Student: The target is a putative quinol monooxygenase from Actinomycetes, possibly just one domain of it: MPELAIWATLKVLPGQQEAAEKFFAFSREVLDSEPGTTSFFAVKIDDETYGIFDTFTDEEALKAHIDGPSGKEAVAGRVGTIFVGPPVITNSVVIERGSEGLRS

Our starting minibinder has 63 residues: MTKREVIKIIFDGLLDIYLEFDIDEETEEEIKEFLKEAKELSPEELLKIGEELIEELRKKYAR

Predicted structure:
Amino acid sequence: MPELAIWATLKVLPGQQEAAEKFFAFSREVLDSEPGTTSFFAVKIDDETYGIFDTFTDEEALKAHIDGPSGKEAVAGRVGTIFVGPPVITNSVVIERGSEGLRS
Amino acid sequence: MTKREVIKIIFDGLLDIYLEFDIDEETEEEIKEFLKEAKELSPEELLKIGEELIEELRKKYAR
Repeated sequence: MPELAIWATLKVLPGQQEAAEKFFAFSREVLDSEPGTTSFFAVKIDDETYGIFDTFTDEEALKAHIDGPSGKEAVAGRVGTIFVGPPVITNSVVIERGSEGLRS
Repeated sequence: MTKREVIKIIFDGLLDIYLEFDIDEETEEEIKEFLKEAKELSPEELLKIGEELIEELRKKYAR
């Protein structure tokens, strides 16, 4: 069964980049204990925009993440203080994943 | 309260401390250890221990 994925884009208020990065670091700590979350990437796109790419084993795992303590509600609670608005989320399916032996 | 509801309350409170203060490495490790243990706690234990940790950290940093 193919992995499911979420692409999320978050706009960050001016001067709140450090807070956003702390938010994502805390999210990673929480996600380390979610058994169905297989990958987590938080990236800086530019000074106003961050991206999250998560992968999950199945629909059950994806739903558990969205409804979990580091999901959509955690971001909503920080709109107006860290984030400009709710995340822009696109659901997708993983069709290719790099094999072992990626360059190091 | 359910364990899910307690988790949301406590983790949100810890996130606020993480965001509001310049926490030191000792505090970061204490929070990390608590997050690891939280899965094994009953809702009642999680609420009690989590609220005590949040209160302790707010006293430490709220000056």

Where do they meet?

Tutor: On a mostly helical face of the target. The binder's first helix lays F11, L14, L15 and L19 across target F23, F26, V30, P69 and I82. Binder D12 and D16 form salt bridges with target R78, and binder K8 with target E73. The second helix reaches target F26, E29 and S33. All structures and binding outcomes here are computed, not measured.

Student: What does the first step, K39->E, do?

Tutor: It ranks about the same, so the starting design remains the current lead. This second-helix position trades a hydrogen bond to the backbone of target S33 for contact with target P35. Its charge seems to matter little.

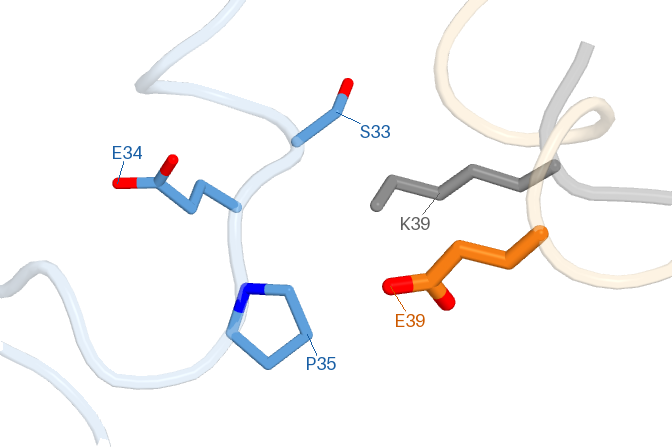
K39->E near target S33, E34 and P35, with the old side chain gray, the new one orange and target residues blue. These views use one predicted model apiece and draw its polar contacts as dashes; the discussion ignores those that don't recur across predictions.

Student: And D16->N with F21->Y?

Tutor: The calculation has no real preference, and neither is kept. The salt bridge from position 16 to target R78 becomes a hydrogen bond, while either ring at loop position 21 only grazes target K22.

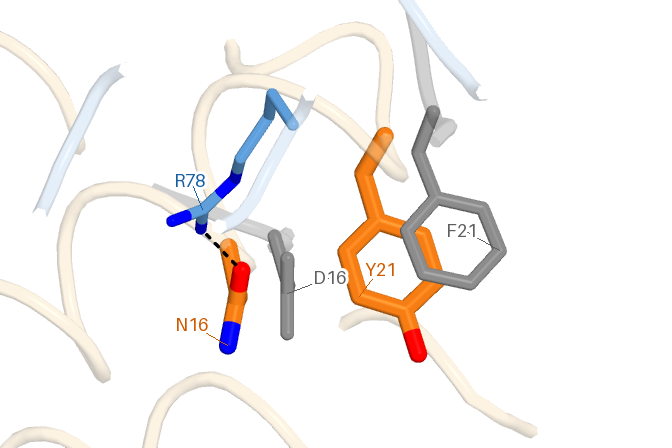
D16->N and F21->Y, with target R78.

Student: What about L15->W?

Tutor: That is a poorer predicted binder. Leucine nestles against target F23, F26 and R78, whereas tryptophan cannot be placed reliably. It may be too bulky for that space.

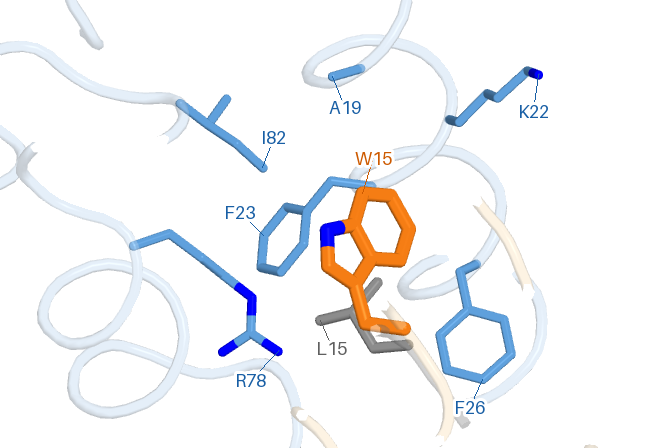
L15->W among target F23, F26, R78 and I82.

Student: R4->Q, early in the first helix?

Tutor: The ranking hardly moves. Arginine only brushes target D67 and glutamine finds no lasting partner, so there is apparently little to lose.

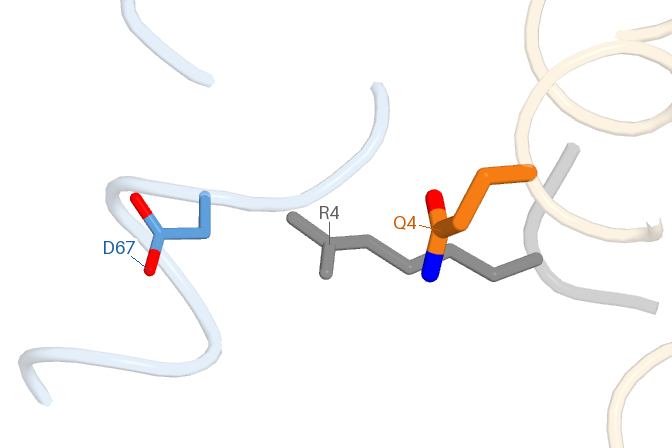
R4->Q beside target D67.

Student: How does D12->G fare?

Tutor: It ranks about level, and the current lead stays. Glycine gives up the salt bridge to target R78, so that bridge seems dispensable in this design, perhaps because binder D16 also pairs with R78.

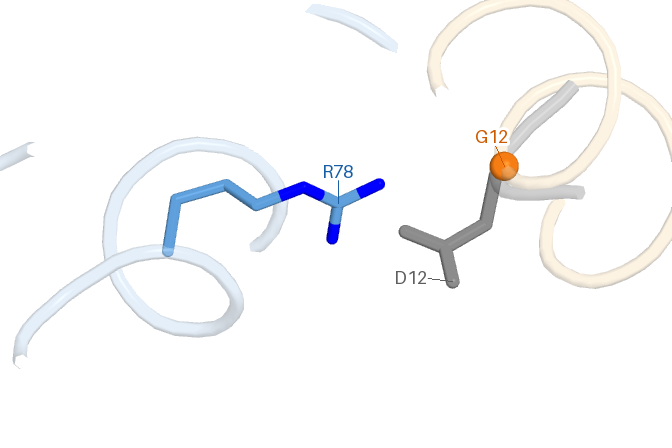
D12->G beside target R78.

Student: What happens with Y18->W?

Tutor: It is a far better predicted binder and becomes the current lead. Tyrosine rests only on target K22. Tryptophan spreads over target K22, A25, F26 and E29 and hydrogen-bonds to the K22 backbone. The broader ring probably buries more of that helix, outweighing a lost contact between binder L19 and target R78.

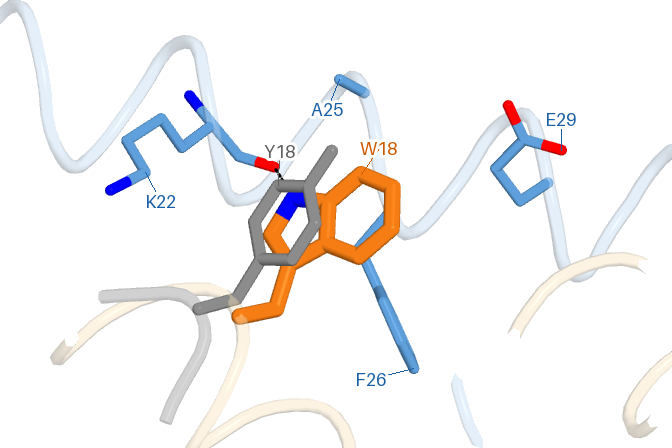
Y18->W with target K22, A25, F26 and E29.

Student: Now K8->H together with F21->Y?

Tutor: The calculation favors the pair, and both join the current lead. Histidine replaces the salt bridge to target E73 with a hydrogen bond, bonds to the backbone of target D67 and lies against target G68. Position 21 keeps its backbone bond to target K22. The new contacts point toward histidine, but its effect is not isolated.

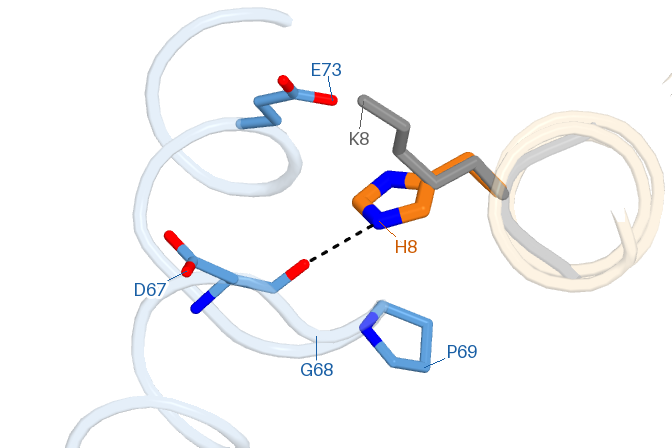
K8->H with target D67, G68, P69 and E73.

Student: R4->H and D12->W?

Tutor: That design ranks far worse. H4 touches target D67 without arginine's hydrogen bond to its backbone. W12 abandons target R78 for P69, E73 and A74, and binder H8 loses its bond to E73. The large ring may disturb its neighbor, though either mutation could contribute.

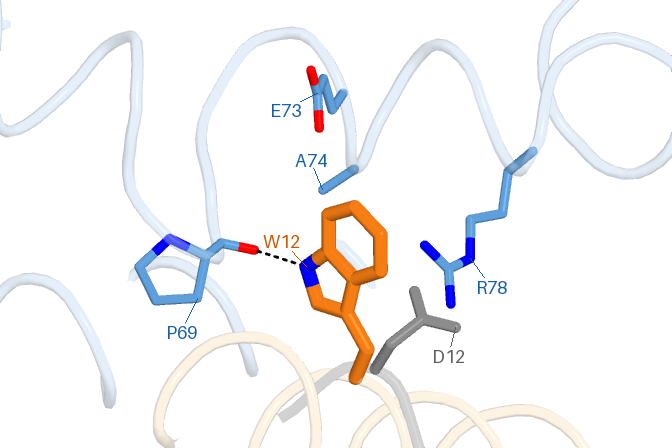
D12->W with target P69, E73, A74 and R78.

Student: What about L35->H in the second helix?

Tutor: It is disfavored by the calculation. Leucine sits on target F26 and V30. Histidine leaves F26 and hydrogen-bonds to target S33 and the V30 backbone, while binder K32 loses its salt bridge to target E29. Polar bonds seem a poor substitute for covering that hydrophobic patch.

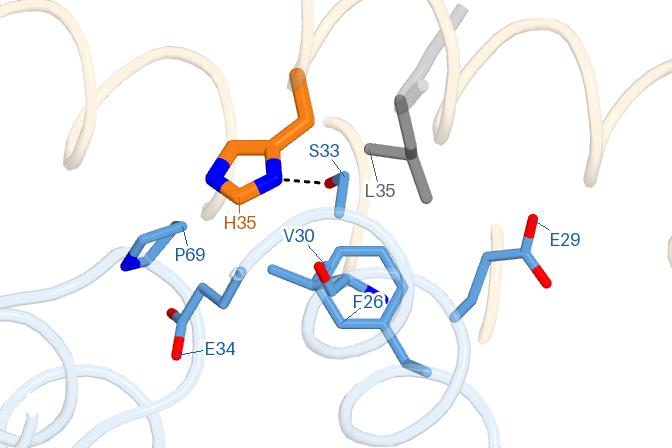
L35->H near target F26, E29, V30 and S33.

Student: Suppose we combine D12->H and L19->Q.

Tutor: The result is a far poorer predicted binder. H12 exchanges the bonds to target R78 for contact with target P69. Q19 still touches target F23 and bonds to the backbone of target A19, but leaves K22 and I82. A polar amide may sit badly in that greasy spot, although the two effects cannot be separated.

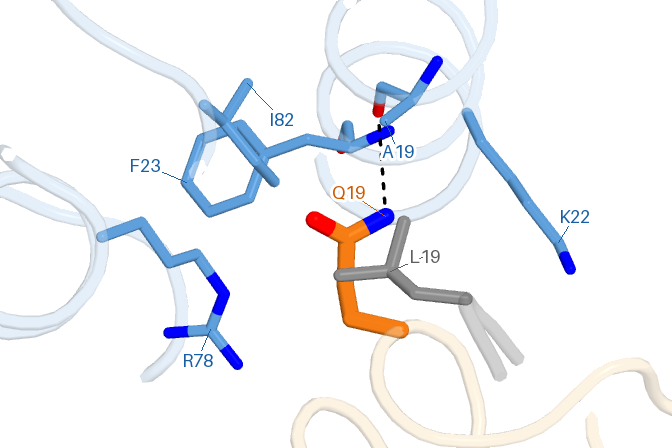
L19->Q among target A19, K22, F23 and I82.

Student: And K39->Q?

Tutor: It makes no appreciable difference to the ranking and is not kept. Lysine leans on target S33, and glutamine hydrogen-bonds to its backbone. Again the position looks tolerant.

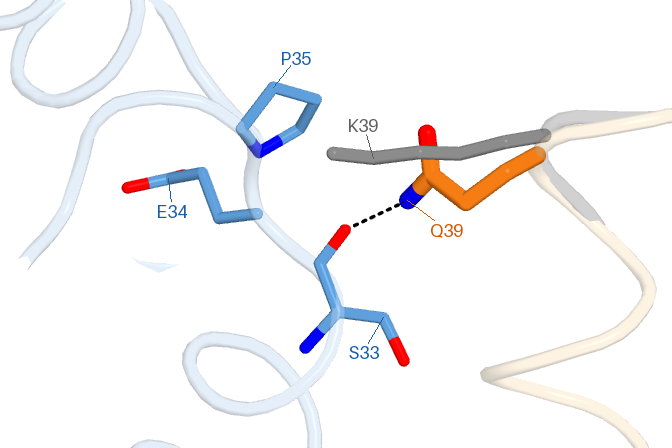
K39->Q near target S33, E34 and P35.

Student: L15->E with K39->D?

Tutor: Together they rank worse. E15 stays against target F23 and F26 and forms a salt bridge with R78, but binder D12 loses its own bonds to that arginine. D39 scarcely reaches the target. Since position 39 has tolerated other mutations, a charge beside those phenylalanines is the likelier cause.

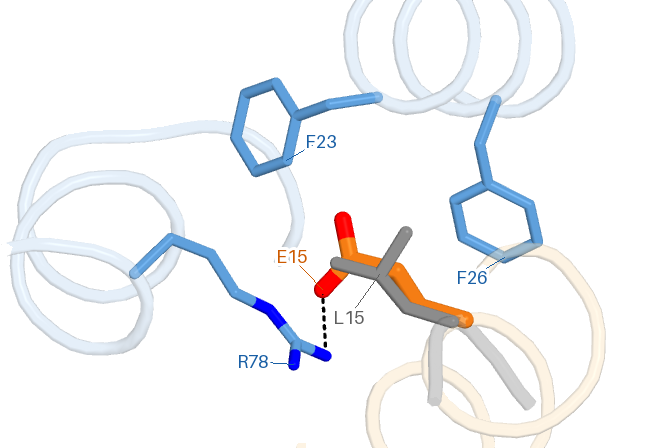
L15->E with target F23, F26 and R78.

Student: What does L19->I do?

Tutor: It ranks better and enters the current lead. Isoleucine keeps leucine's contacts with target K22, F23 and I82 and adds target A19. A backbone hydrogen bond to K22 appears here as one disappears at binder W18. Branching nearer the backbone plausibly gives a snugger hydrophobic fit.

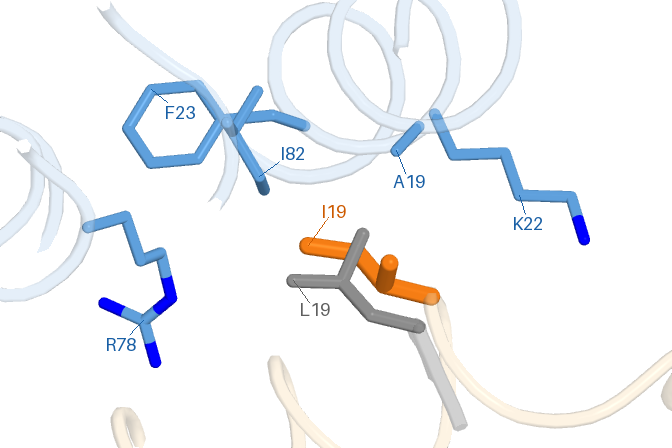
L19->I among target A19, K22, F23 and I82.

Student: How about D12->N and L15->F?

Tutor: The calculation strongly disfavors them. N12 still hydrogen-bonds to target R78, without the salt bridge. F15 keeps leucine's partners and adds target S27, S70 and A74, but binder W18 slips off target A25. The ring may be wedging the helix out of place, though the asparagine could share responsibility.

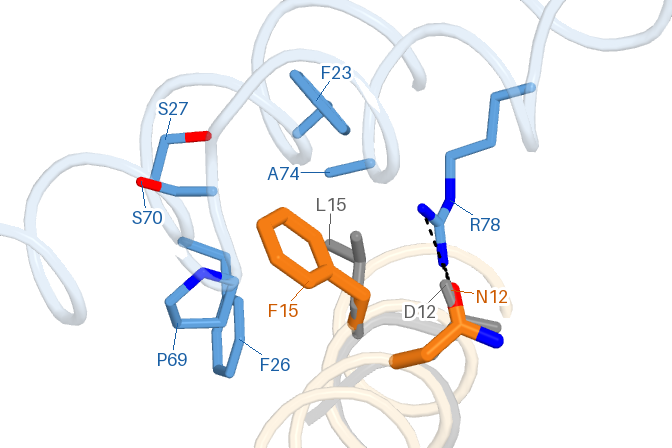
L15->F and D12->N with target F23, F26, S27, S70, A74 and R78.

Student: And I31->L?

Tutor: A poorer predicted binder. Isoleucine in the second helix just skims target F26, and leucine makes no stable target contact. So small a difference does not really explain the result.

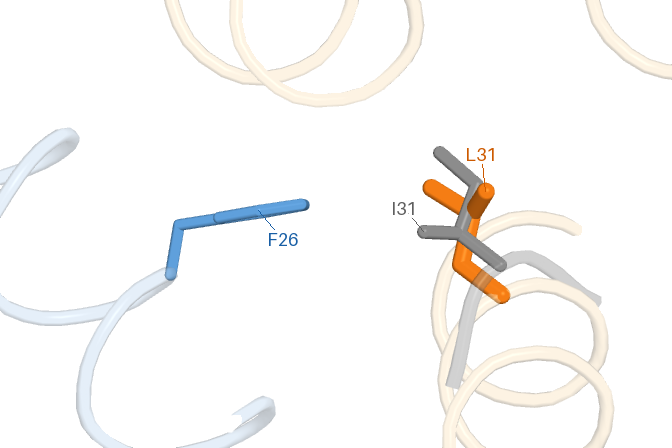
I31->L near target F26.

Student: What about K32->R, L35->I and E37->N together?

Tutor: They give a better predicted binder, and all three enter the current lead. R32 preserves the salt bridge to target E29, despite lying near the positive target R28. I35 retains target F26 and E29 and adds V30. Position 37 has no stable target contact either way. Fuller hydrophobic coverage may help, but no single mutation can take the credit.

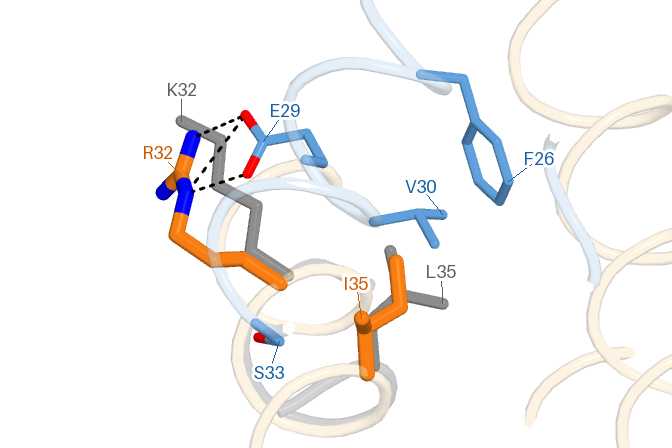
L35->I and K32->R with target F26, E29, V30 and S33.

Student: D12->R?

Tutor: It ranks worse. Aspartate's bonds to target R78 vanish, arginine merely grazes target G77, and binder L15 also loses touch with R78. Because glycine was tolerated earlier, added bulk or positive charge beside R78 is a likelier explanation than the missing bridge alone.

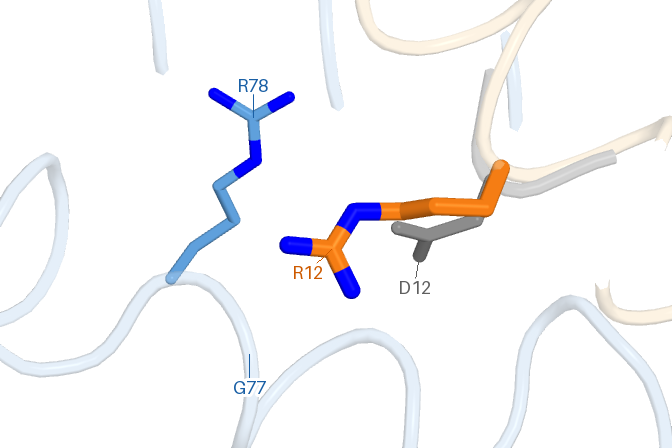
D12->R near target G77 and R78.

Student: T27->S with P43->A?

Tutor: The ranking is essentially unchanged, so neither is kept. These positions, in the second and third helices, make no sustained target contact before or after.

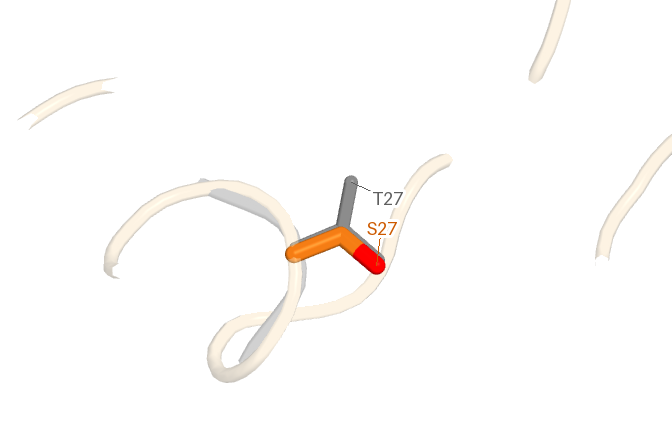
T27->S, with no target residue close enough to draw.

Student: Which design comes out best overall?

Tutor: The one carrying K8->H, Y18->W, L19->I, F21->Y, K32->R, L35->I and E37->N. It is a far better predicted binder than the start, with a confidently modelled interface. Its sequence is: MTKREVIHIIFDGLLDIWIEYDIDEETEEEIREFIKNAKELSPEELLKIGEELIEELRKKYAR

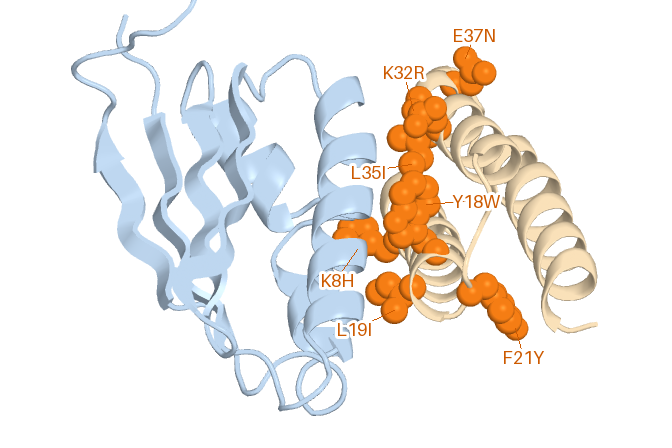
The final complex, with the target pale blue, the binder pale orange and side chains that differ from the start as orange spheres.

Student: So what does this target want from a binder?

Tutor: The predictions favor a hydrophobic stripe along the binder's first helix. Tryptophan at 18, covering target K22, A25, F26 and E29, gives the clearest gain. Isoleucine suits 19, against target F23 and I82, and leucine suits 15, against F23 and F26. Binder I7, F11 and L14 complete the stripe, though they are never varied. From the second helix, an aliphatic residue at 35 covers target F26 and V30, and isoleucine is preferred to leucine at 31.

Around that core, the best design places histidine at 8 by target D67 and E73, aspartates at 12 and 16 by target R78, and arginine at 32 by target E29. Position 39 is forgiving.

The calculation disfavors tryptophan at 15, arginine at 12 and histidine at 35. Evidence from paired mutations also cautions against glutamate or phenylalanine at 15, rings at 12 and glutamine at 19. Added contacts seem to help only when the neighboring hydrophobic fit survives.